The target is the PIN-family toxin of a toxin-antitoxin system from a Chloroflexota bacterium, possibly just one domain of it: MQIVLDTNVLISFLLSHGETISRILDAWAQDRFTLCLSPQILSEIRRVLEYPHLKSRIKPEEAQALLDNLSSDALLIEGTVTATGTTADPKDDIFIACALEAKADIIVSGDPHLVKIEHYGAVRIVTPAQFVEILRESQN

The starting binder was a 79-residue minibinder: RRHRRGLRRFLFRVLIRRLLELDGQDDDDDDEFDEKIERIVDYLMDKLEAGAGAEDFVVPPLSPKSMAALEEQVERMKQ

A model of the two together, with the target as the first chain:
């Protein structure tokens, strides 16, 4: 199972360490899914981590460790597919583009505008809570 | 298995920092606190790779709630 994580899901782990996001990252560490990543998503993560209101709340060492683990352990695609204009927010087009190029099964996002799409072709778009439920069901 | 070791270490580090902060063991300066975290994480990773269970770990005194959280994380990482 191949998935794309919205930037905000990853950032929220650094901010809150919530149980839902922690279960998703634990499942990734257990090889229960492949995390797909693109250069455009990495660039977005780097930009967001530089925002002043996040820099004051996130330990720099943990932000760098997140980036290092993404770069070493995610499936990094070339980032040659574009999906301009597919969503109401152009920043969300990068997740659709990555999912199409990687042939990912699922996009996990907390953004209601992205989740409201529900499906883009063969790609499902779900909340973190819905994805945790999918993971629980796959254990049976 | 040794794949995902860096990711497992990262998740452990974030948890240990949080548990120490919740239990009031972050009184040190930032550099000393970071070194304390690194030593605990290195110890835990070495024990996990040797096949030890959470009951065999010697860690700083943690509250019962924090110890339960550590035990849960250790159990998930053994899978």
């Amino acid at each position: 199972m191949q998935i794309v994580l919205d930037t905000n899901v990853l950032i929220s782990f650094l901010l809150s360490h919530g149980e839902t996001i922690s279960r998703i990252l634990d499942a990734w560490a257990q090889d229960r899914f492949t995390l797909c990543l693109s250069p455009q998503i990495l660039s977005e993560i780097r930009r967001v981590l530089e925002y002043p209101h996040l820099k004051s709340r996130i330990k720099p060492e943990e932000a760098q460790a997140l980036l290092d683990n993404l770069s070493s352990d995610a499936l990094l695609i070339e980032g040659t597919v574009t999906a301009t204009g597919t969503t109401a927010d152009p920043k969300d087009d990068i997740f659709i583009a990555c999912a199409l190029e990687a042939k990912a099964d699922i996009i996990v996002s907390g953004d209601p505008h992205l989740v409201k799409i529900e499906h883009y072709g063969a790609v499902r778009i779900v909340t973190p809570a819905q994805f945790v439920e999918i993971l629980r069901e796959s254990q049976n | 298995r040794r794949h995902r070791r860096g990711l497992r270490r990262f998740l452990f580090r974030v948890l240990i920092r949080r548990l120490l902060e919740l239990d009031g063991q972050d009184d040190d300066d930032d550099d000393e606190f970071d070194e304390k975290i690194e030593r605990i994480v290195d110890y835990l990773m070495d024990k996990l790779e040797a096949g030890a269970g959470a009951e065999d770990f010697v860690v700083p005194p943690l509250s019962p709630k924090s110890m339960a959280a550590l035990e849960e994380q250790v159990e998930r990482m053994k899978q």

The site was a mostly helical surface with a greasy patch, formed by the target's Phe13, Leu14, Leu25, Trp28, Ala29, Ala65 and Leu66, and an acidic rim. The binder's first helix laid Leu7, Phe10, Leu11 and Val14 along the patch, while its arginines reached for the target's Asp26, Asp31, Glu62 and Asp73.

Every structure here, and every gain, loss or tie, was computed rather than measured. Each design was built on the best so far, the reference, beginning with the starting binder.

Leu7Gln, Phe10Met, Glu21Lys and Gln79Met yielded a binder predicted to grip the target far less firmly than the reference. Its placement was uncertain, leaving only the old contacts to reason from. The binder's Leu7 had rested on the target's Trp28 and Ala29, and Phe10 on the patch, so a polar glutamine and a floppy methionine may have weakened that core.

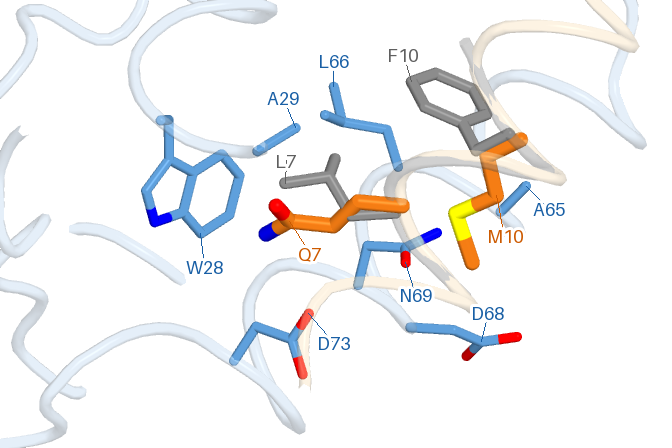
Phe10Met and Leu7Gln overlaid on the earlier pose near the target's Trp28, Ala29, Ala65 and Leu66, with old side chains gray, new ones orange and target residues blue. Throughout, dashed lines are the polar contacts of just the one model drawn; a bond that most other predictions lack is treated as absent in the text.

The binder with Arg4Tyr, Phe10Tyr, Arg17Ile and Arg76Ala was predicted to underperform the reference badly. No reliable complex emerged. The arginines had formed salt bridges to the target, Arg4 with Asp31 and Asp73, Arg17 with Glu62, and Arg76 with Asp26, and no neutral replacement could do that.

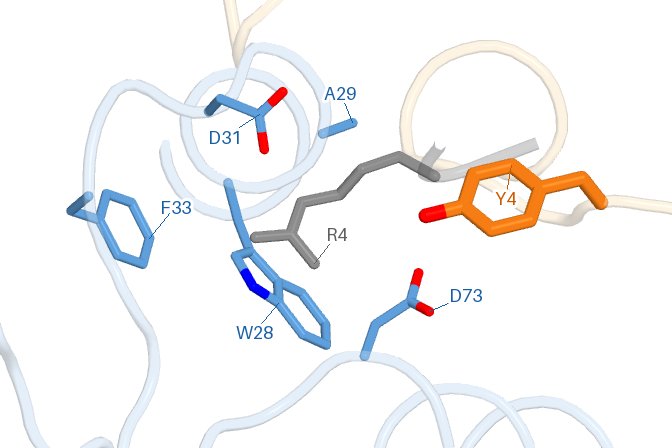
Arg4Tyr overlaid on the earlier pose, beside the target's Trp28, Asp31 and Asp73.

Next came Phe10Tyr, Val14Tyr, Arg18Lys and Gln79Val. The predicted call: greatly reduced binding. This design had no dependable position on the target. The binder's Val14 had sat against the target's Phe13, His17 and Glu62, where tyrosine may be too bulky, and tyrosine at position 10 brought a hydroxyl to a largely greasy spot.

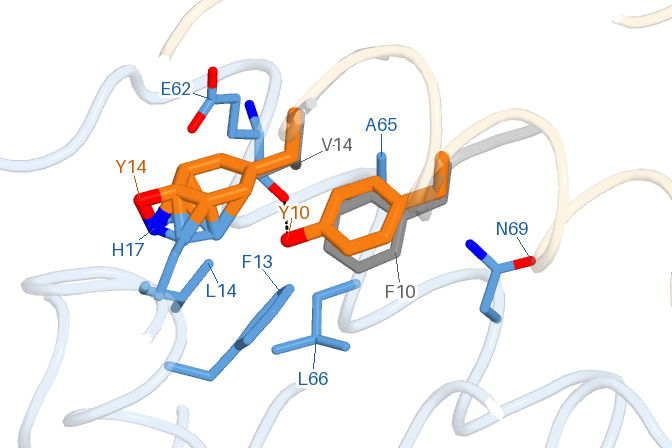
Phe10Tyr and Val14Tyr with the target's Phe13, Leu14, His17 and Glu62.

With His3Thr, Arg13Lys, Val14Arg and Arg76Asn, predicted binding got worse. The docking was again doubtful. The swaps disturbed a hydrogen bond from the binder's His3 to the target's Asp31, removed the charge that had met the target's Asp26, and replaced a small packing residue with a long, charged one.

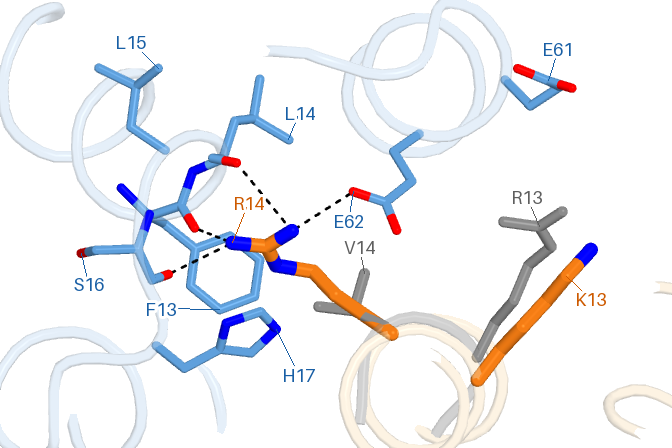
Val14Arg and Arg13Lys near the target's Phe13, His17 and Glu62.

Phe10Tyr, Leu11Tyr, Val14Met and Glu21Trp gave a much weaker predicted grip. The binder found no clear resting place. Its Leu11 had nestled against the target's Phe13 and Leu25, and enlarging it along with both neighbors on that helical face plausibly crowded the patch.

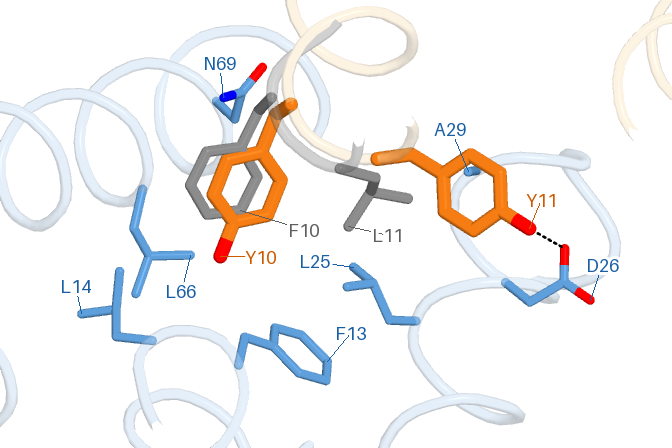
Phe10Tyr and Leu11Tyr with the target's Phe13, Leu14, Leu25 and Leu66.

The design carrying Leu11Glu, Arg13Leu, Val14Leu and Gln73Glu fell far short of the reference in prediction. Its geometry couldn't be trusted, but the charges looked unfavorable. One glutamate replaced a greasy contact, another replaced a hydrogen-bond partner of the target's Asp26, and the salt bridge from the binder's Arg13 to the target's Glu62 was no longer possible.

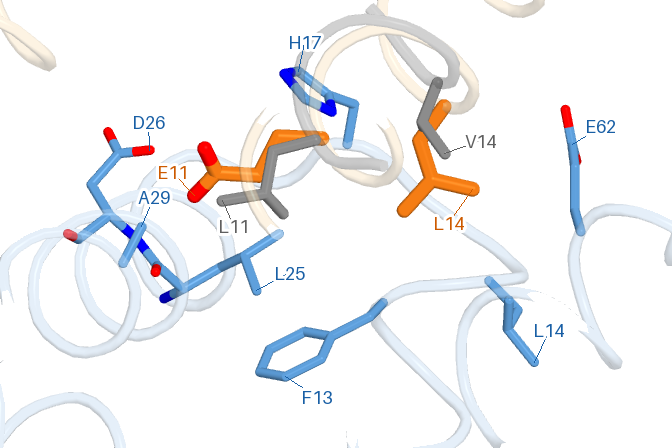
Val14Leu and Leu11Glu near the target's Phe13, His17, Leu25 and Asp26.

For Arg8Pro, Phe10Ser, Glu21His and Arg76His, the computed verdict was a steep drop in binding. The complex was poorly defined. Proline tends to disrupt helices, and serine is too small and polar to cover the surface that the binder's Phe10 had occupied.

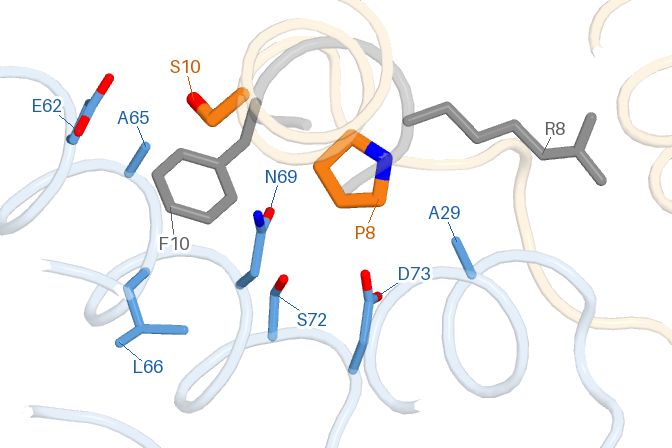
Phe10Ser and Arg8Pro with the target's Ala29, Ala65, Leu66 and Asn69.

When it came to Gly6Gln, Arg18Ser, Glu21Asp and Arg76Leu, predicted binding got far worse. No convincing arrangement appeared, although the greasy core was untouched. The binder's Arg18 had hydrogen-bonded to the backbone of the target's His17, and Arg76 had paired with the target's Asp26, which suggests these outlying contacts mattered too.

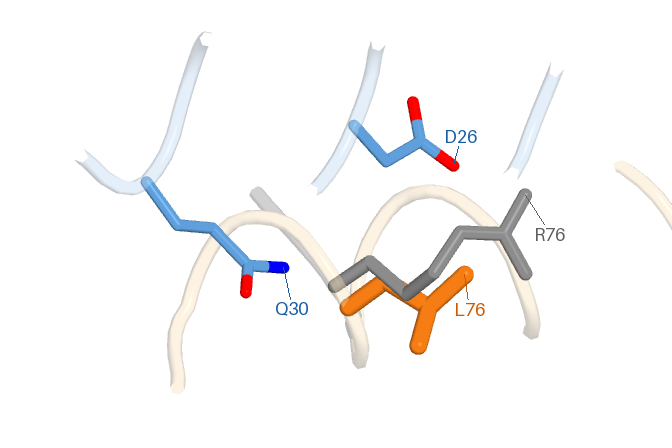
Arg76Leu overlaid on the earlier pose, beside the target's Asp26 and Gln30.

Phe10Leu alone yielded a binder predicted to grip far more firmly, and it became the reference. Leucine kept the ring's contacts with the target's Phe13, Glu62, Ala65 and Leu66 but gave up Leu14. The binder's Arg13 settled against the target's Glu62, while Arg4 traded some contacts around the target's Asp31 and Asp73. A smaller hydrophobe may have seated better in this version of the binder, though the contacts hardly explain so large a gain.

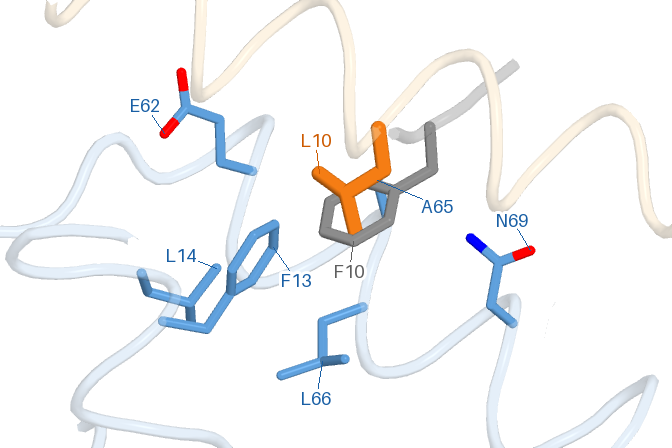
Phe10Leu among the target's Phe13, Leu14, Glu62, Ala65 and Leu66.

The binder with Arg2His, His3Phe, Leu7Val and Leu11Ile was predicted to outbind the reference, and all four swaps were carried forward. Its Phe3, in the opening loop, leaned on the target's Gln30. Val7 kept the target's Trp28 and Ala29 and added packing against Leu25 and Asn69, while Ile11 held the target's Phe13, Leu25 and Asp26. Compact, branched hydrophobes seemed to suit the patch, though no swap could be credited alone.

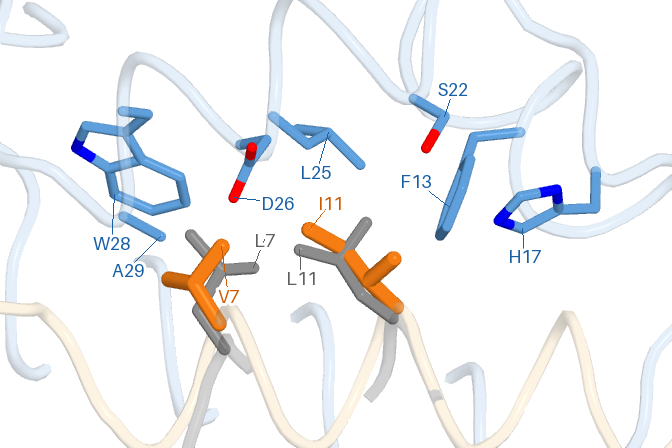
Leu7Val and Leu11Ile against the target's Phe13, Leu25, Trp28 and Ala29.

Then came Leu10Met, Ile11Phe, Leu15Ala and Met77Phe. The predicted call: much weaker binding. On the target, the new methionine reached Leu14 but let go of Glu62 and Ala65, the ring at position 11 lost Phe13 and Asp26, and the alanine fell short of His17. The binder's Phe77 also left the target's Asp26. Staying hydrophobic was apparently not enough without the right shape.

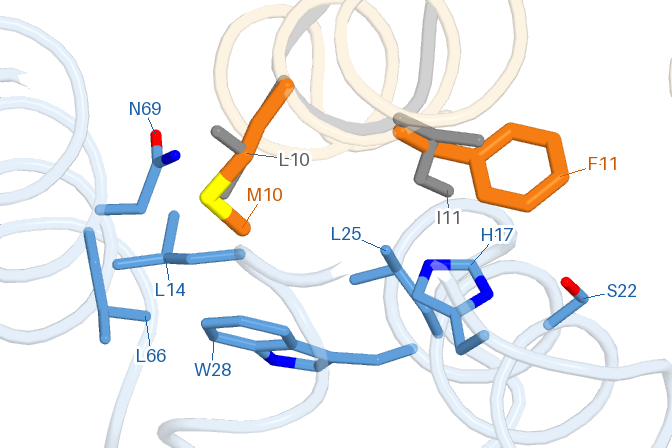
Leu10Met and Ile11Phe with the target's Leu14, Ser22, Leu25 and Leu66.

With Arg4Lys, Gly6Arg and Ile11Leu, predicted binding declined. Lysine preserved the salt bridge to the target's Asp31 but lost the packing on Asp31 and Asp73, perhaps because it lacks arginine's broad, flat tip. The binder's Arg6 gained a hydrogen bond to the target's Ser72 and Leu11 kept isoleucine's contacts, but Phe3 and Val7 each lost some hold.

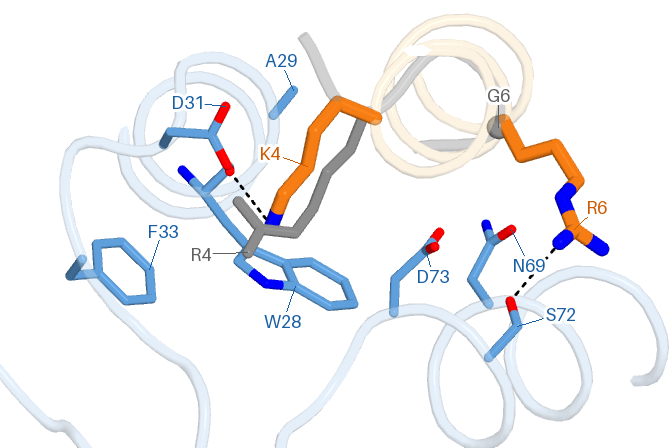
Arg4Lys and Gly6Arg near the target's Trp28, Asp31, Ser72 and Asp73.

Arg8Val, Asp34Asn and Met77Leu produced a firmer predicted grip and a new reference. The binder's Asp34, in the second helix, had sat close to the target's Glu61, acid against acid. Asparagine removed that charge and made a hydrogen bond there, a plausible contribution to the gain. In the third helix, Leu77 traded packing on the target's Asp26 for a backbone hydrogen bond with Gln30. The binder's Val8 only grazed the target.

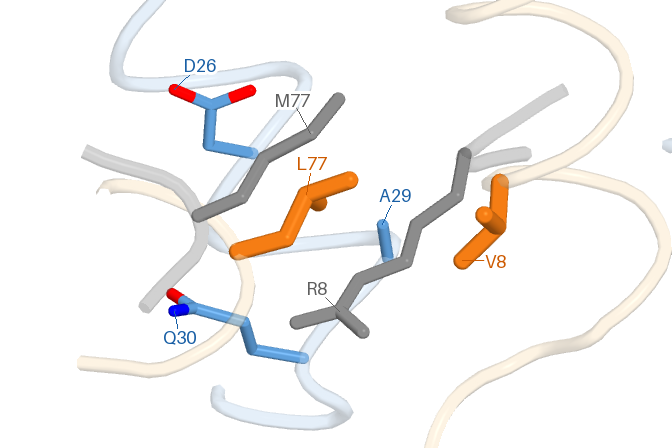
Met77Leu and Arg8Val near the target's Asp26, Ala29 and Gln30.

The design with Arg4Trp, Ile11Met, Arg13Asn and Gln79Tyr trailed the reference by a wide predicted margin. It could not be placed with confidence. The binder's Arg4 had packed on the target's Trp28 and Ala29, hydrogen-bonded to its backbone and paired with its Asp31. Tryptophan offers surface for packing but no charge.

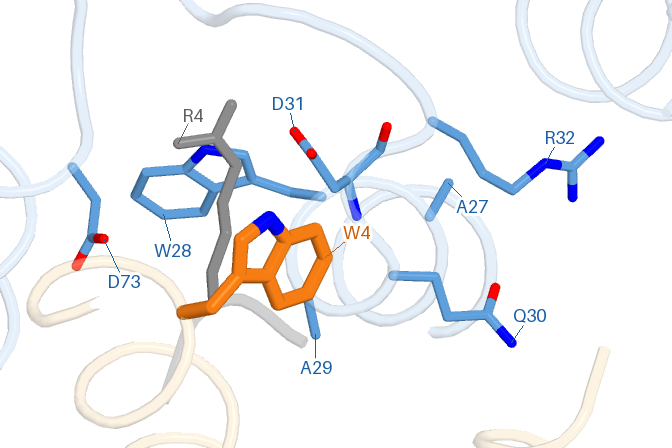
Arg4Trp overlaid on the earlier pose, beside the target's Trp28, Ala29, Asp31 and Asp73.

For Gln73Arg on its own, the predicted call was essentially no change, so the reference stayed. A hydrogen bond to the target's Asp26 became a salt bridge with some packing. Meanwhile the binder's Arg76 came near the target's like-charged Arg23, and Val7 lost a backbone hydrogen bond to the target's Asn69, which may have offset any benefit.

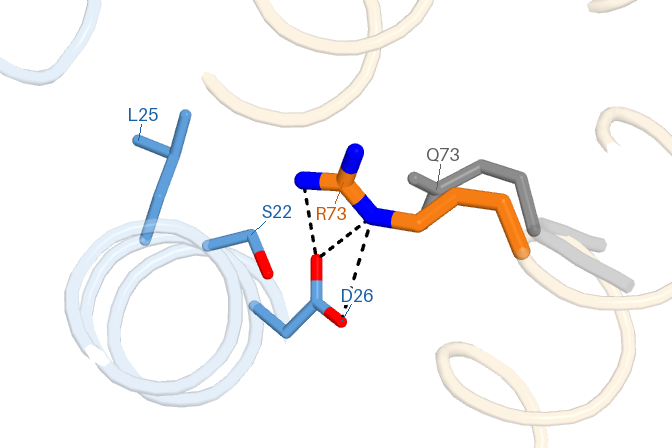
Gln73Arg with the target's Ser22, Leu25 and Asp26.

As for Leu10Phe, Arg13Asn, Asn34Thr and Leu77Ile, predicted binding got worse. The ring spread beyond the target's Ala65 and Leu66 to Phe13, Leu14, Leu25 and Asn69, and the binder's Ile77 picked up the target's Asp26. But the binder's Asn13 and Thr34 lost touch with the target's Glu62 and Glu61, and backbone hydrogen bonds to its Asn69 vanished. Those losses may have outweighed the extra packing.

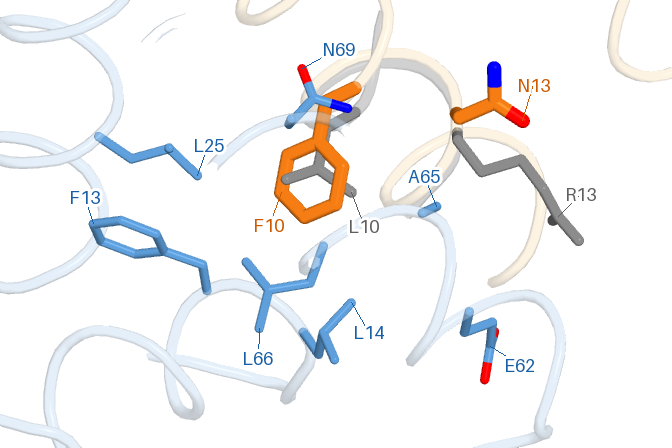
Leu10Phe and Arg13Asn with the target's Phe13, Leu25, Glu62 and Leu66.

Leu10Phe, Asp30Glu, Leu48Phe and Lys78Gln yielded a binder predicted to grip more firmly, which took over as the reference. The ring made the same broad contacts, this time with the binder's Arg13 and Asn34 retained. Its longer Glu30 reached the target's Lys59, though it also neared the acidic Glu61, while Phe48 and Gln78 made no lasting contact. Since removing this ring had helped earlier, its value may depend on its neighbors, or the other swaps may have supplied the gain.

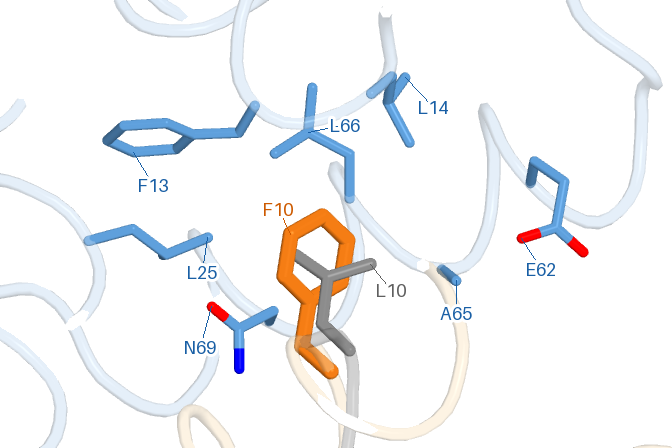
Leu10Phe among the target's Phe13, Leu14, Leu25, Ala65, Leu66 and Asn69.

The binder with Phe3Gly, Gly6Met, Arg13Gly and Asp31Glu was predicted to fall well below the reference. It lost packing on the target's Gln30, position 6's backbone hydrogen bond to the target's Asn69, and the salt bridge to the target's Glu62. Glycine at position 13 may also have loosened the first helix. Relief from a like-charge contact with the target's Glu61 apparently did not compensate.

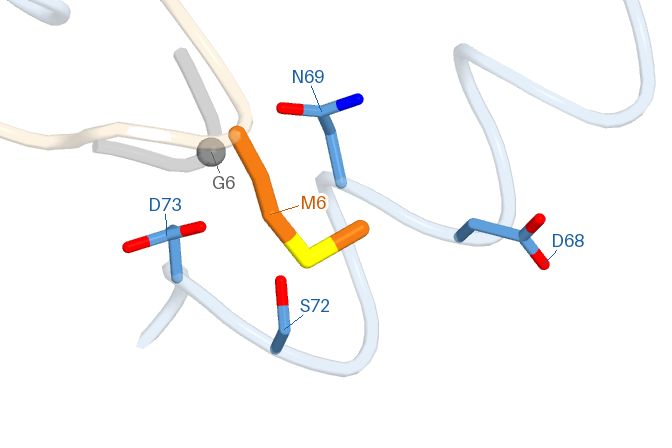
Gly6Met near the target's Asp68, Asn69, Ser72 and Asp73.

Next up were Phe3Val, Arg13Gln, Asp26Ala and Glu75Ala. The predicted call: about the same binding, leaving the reference in place. Valine only brushed the target's Gln30, and glutamine packed on the target's Glu62 without a salt bridge. The binder's Arg4 gained a salt bridge to the target's Asp73, possibly balancing those losses. Neither alanine made steady contact.

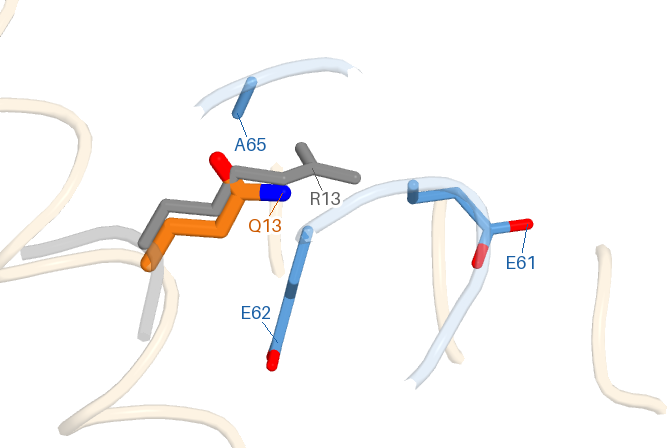
Arg13Gln with the target's Glu61, Glu62 and Ala65.

The best design overall was the one that introduced Leu10Phe, Asp30Glu, Leu48Phe and Lys78Gln. It had a confidently modelled interface and far better predicted binding than the start. With Phe10 restored, its net swaps were Arg2His, His3Phe, Leu7Val, Arg8Val, Leu11Ile, Asp30Glu, Asp34Asn, Leu48Phe, Met77Leu and Lys78Gln.

Its sequence was: RHFRRGVVRFIFRVLIRRLLELDGQDDDDEDEFNEKIERIVDYLMDKFEAGAGAEDFVVPPLSPKSMAALEEQVERLQQ

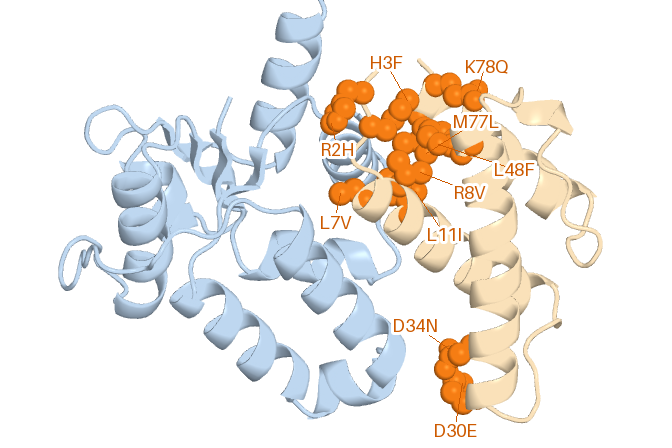
The whole final complex, with the target pale blue, the binder pale orange and side chains that differ from the start as orange spheres.

For this target, the predictions favor a well-fitted hydrophobic stripe on the binder's first helix. That means valine at position 7 against the target's Trp28 and Ala29, isoleucine at 11 against its Leu25, and leucine or phenylalanine at 10, depending on context, over its Ala65 and Leu66. Glycine at 6 and valine at 14 are best left small.

Around that stripe, they favor partners for the target's acids: arginine at binder position 4 for Asp31 and Asp73, at 17 for Glu62, and at 76 for Asp26. Arginine or glutamine served at binder positions 13 and 73, and neutral asparagine at 34 suited the target's Glu61.

The predictions argue against polar or charged residues in the stripe, aromatic rings at 11 or 14, proline or new glycines in the first helix, and removing the arginines at 4, 17 or 76. Those swaps were all made in groups, so each is a caution rather than an isolated effect.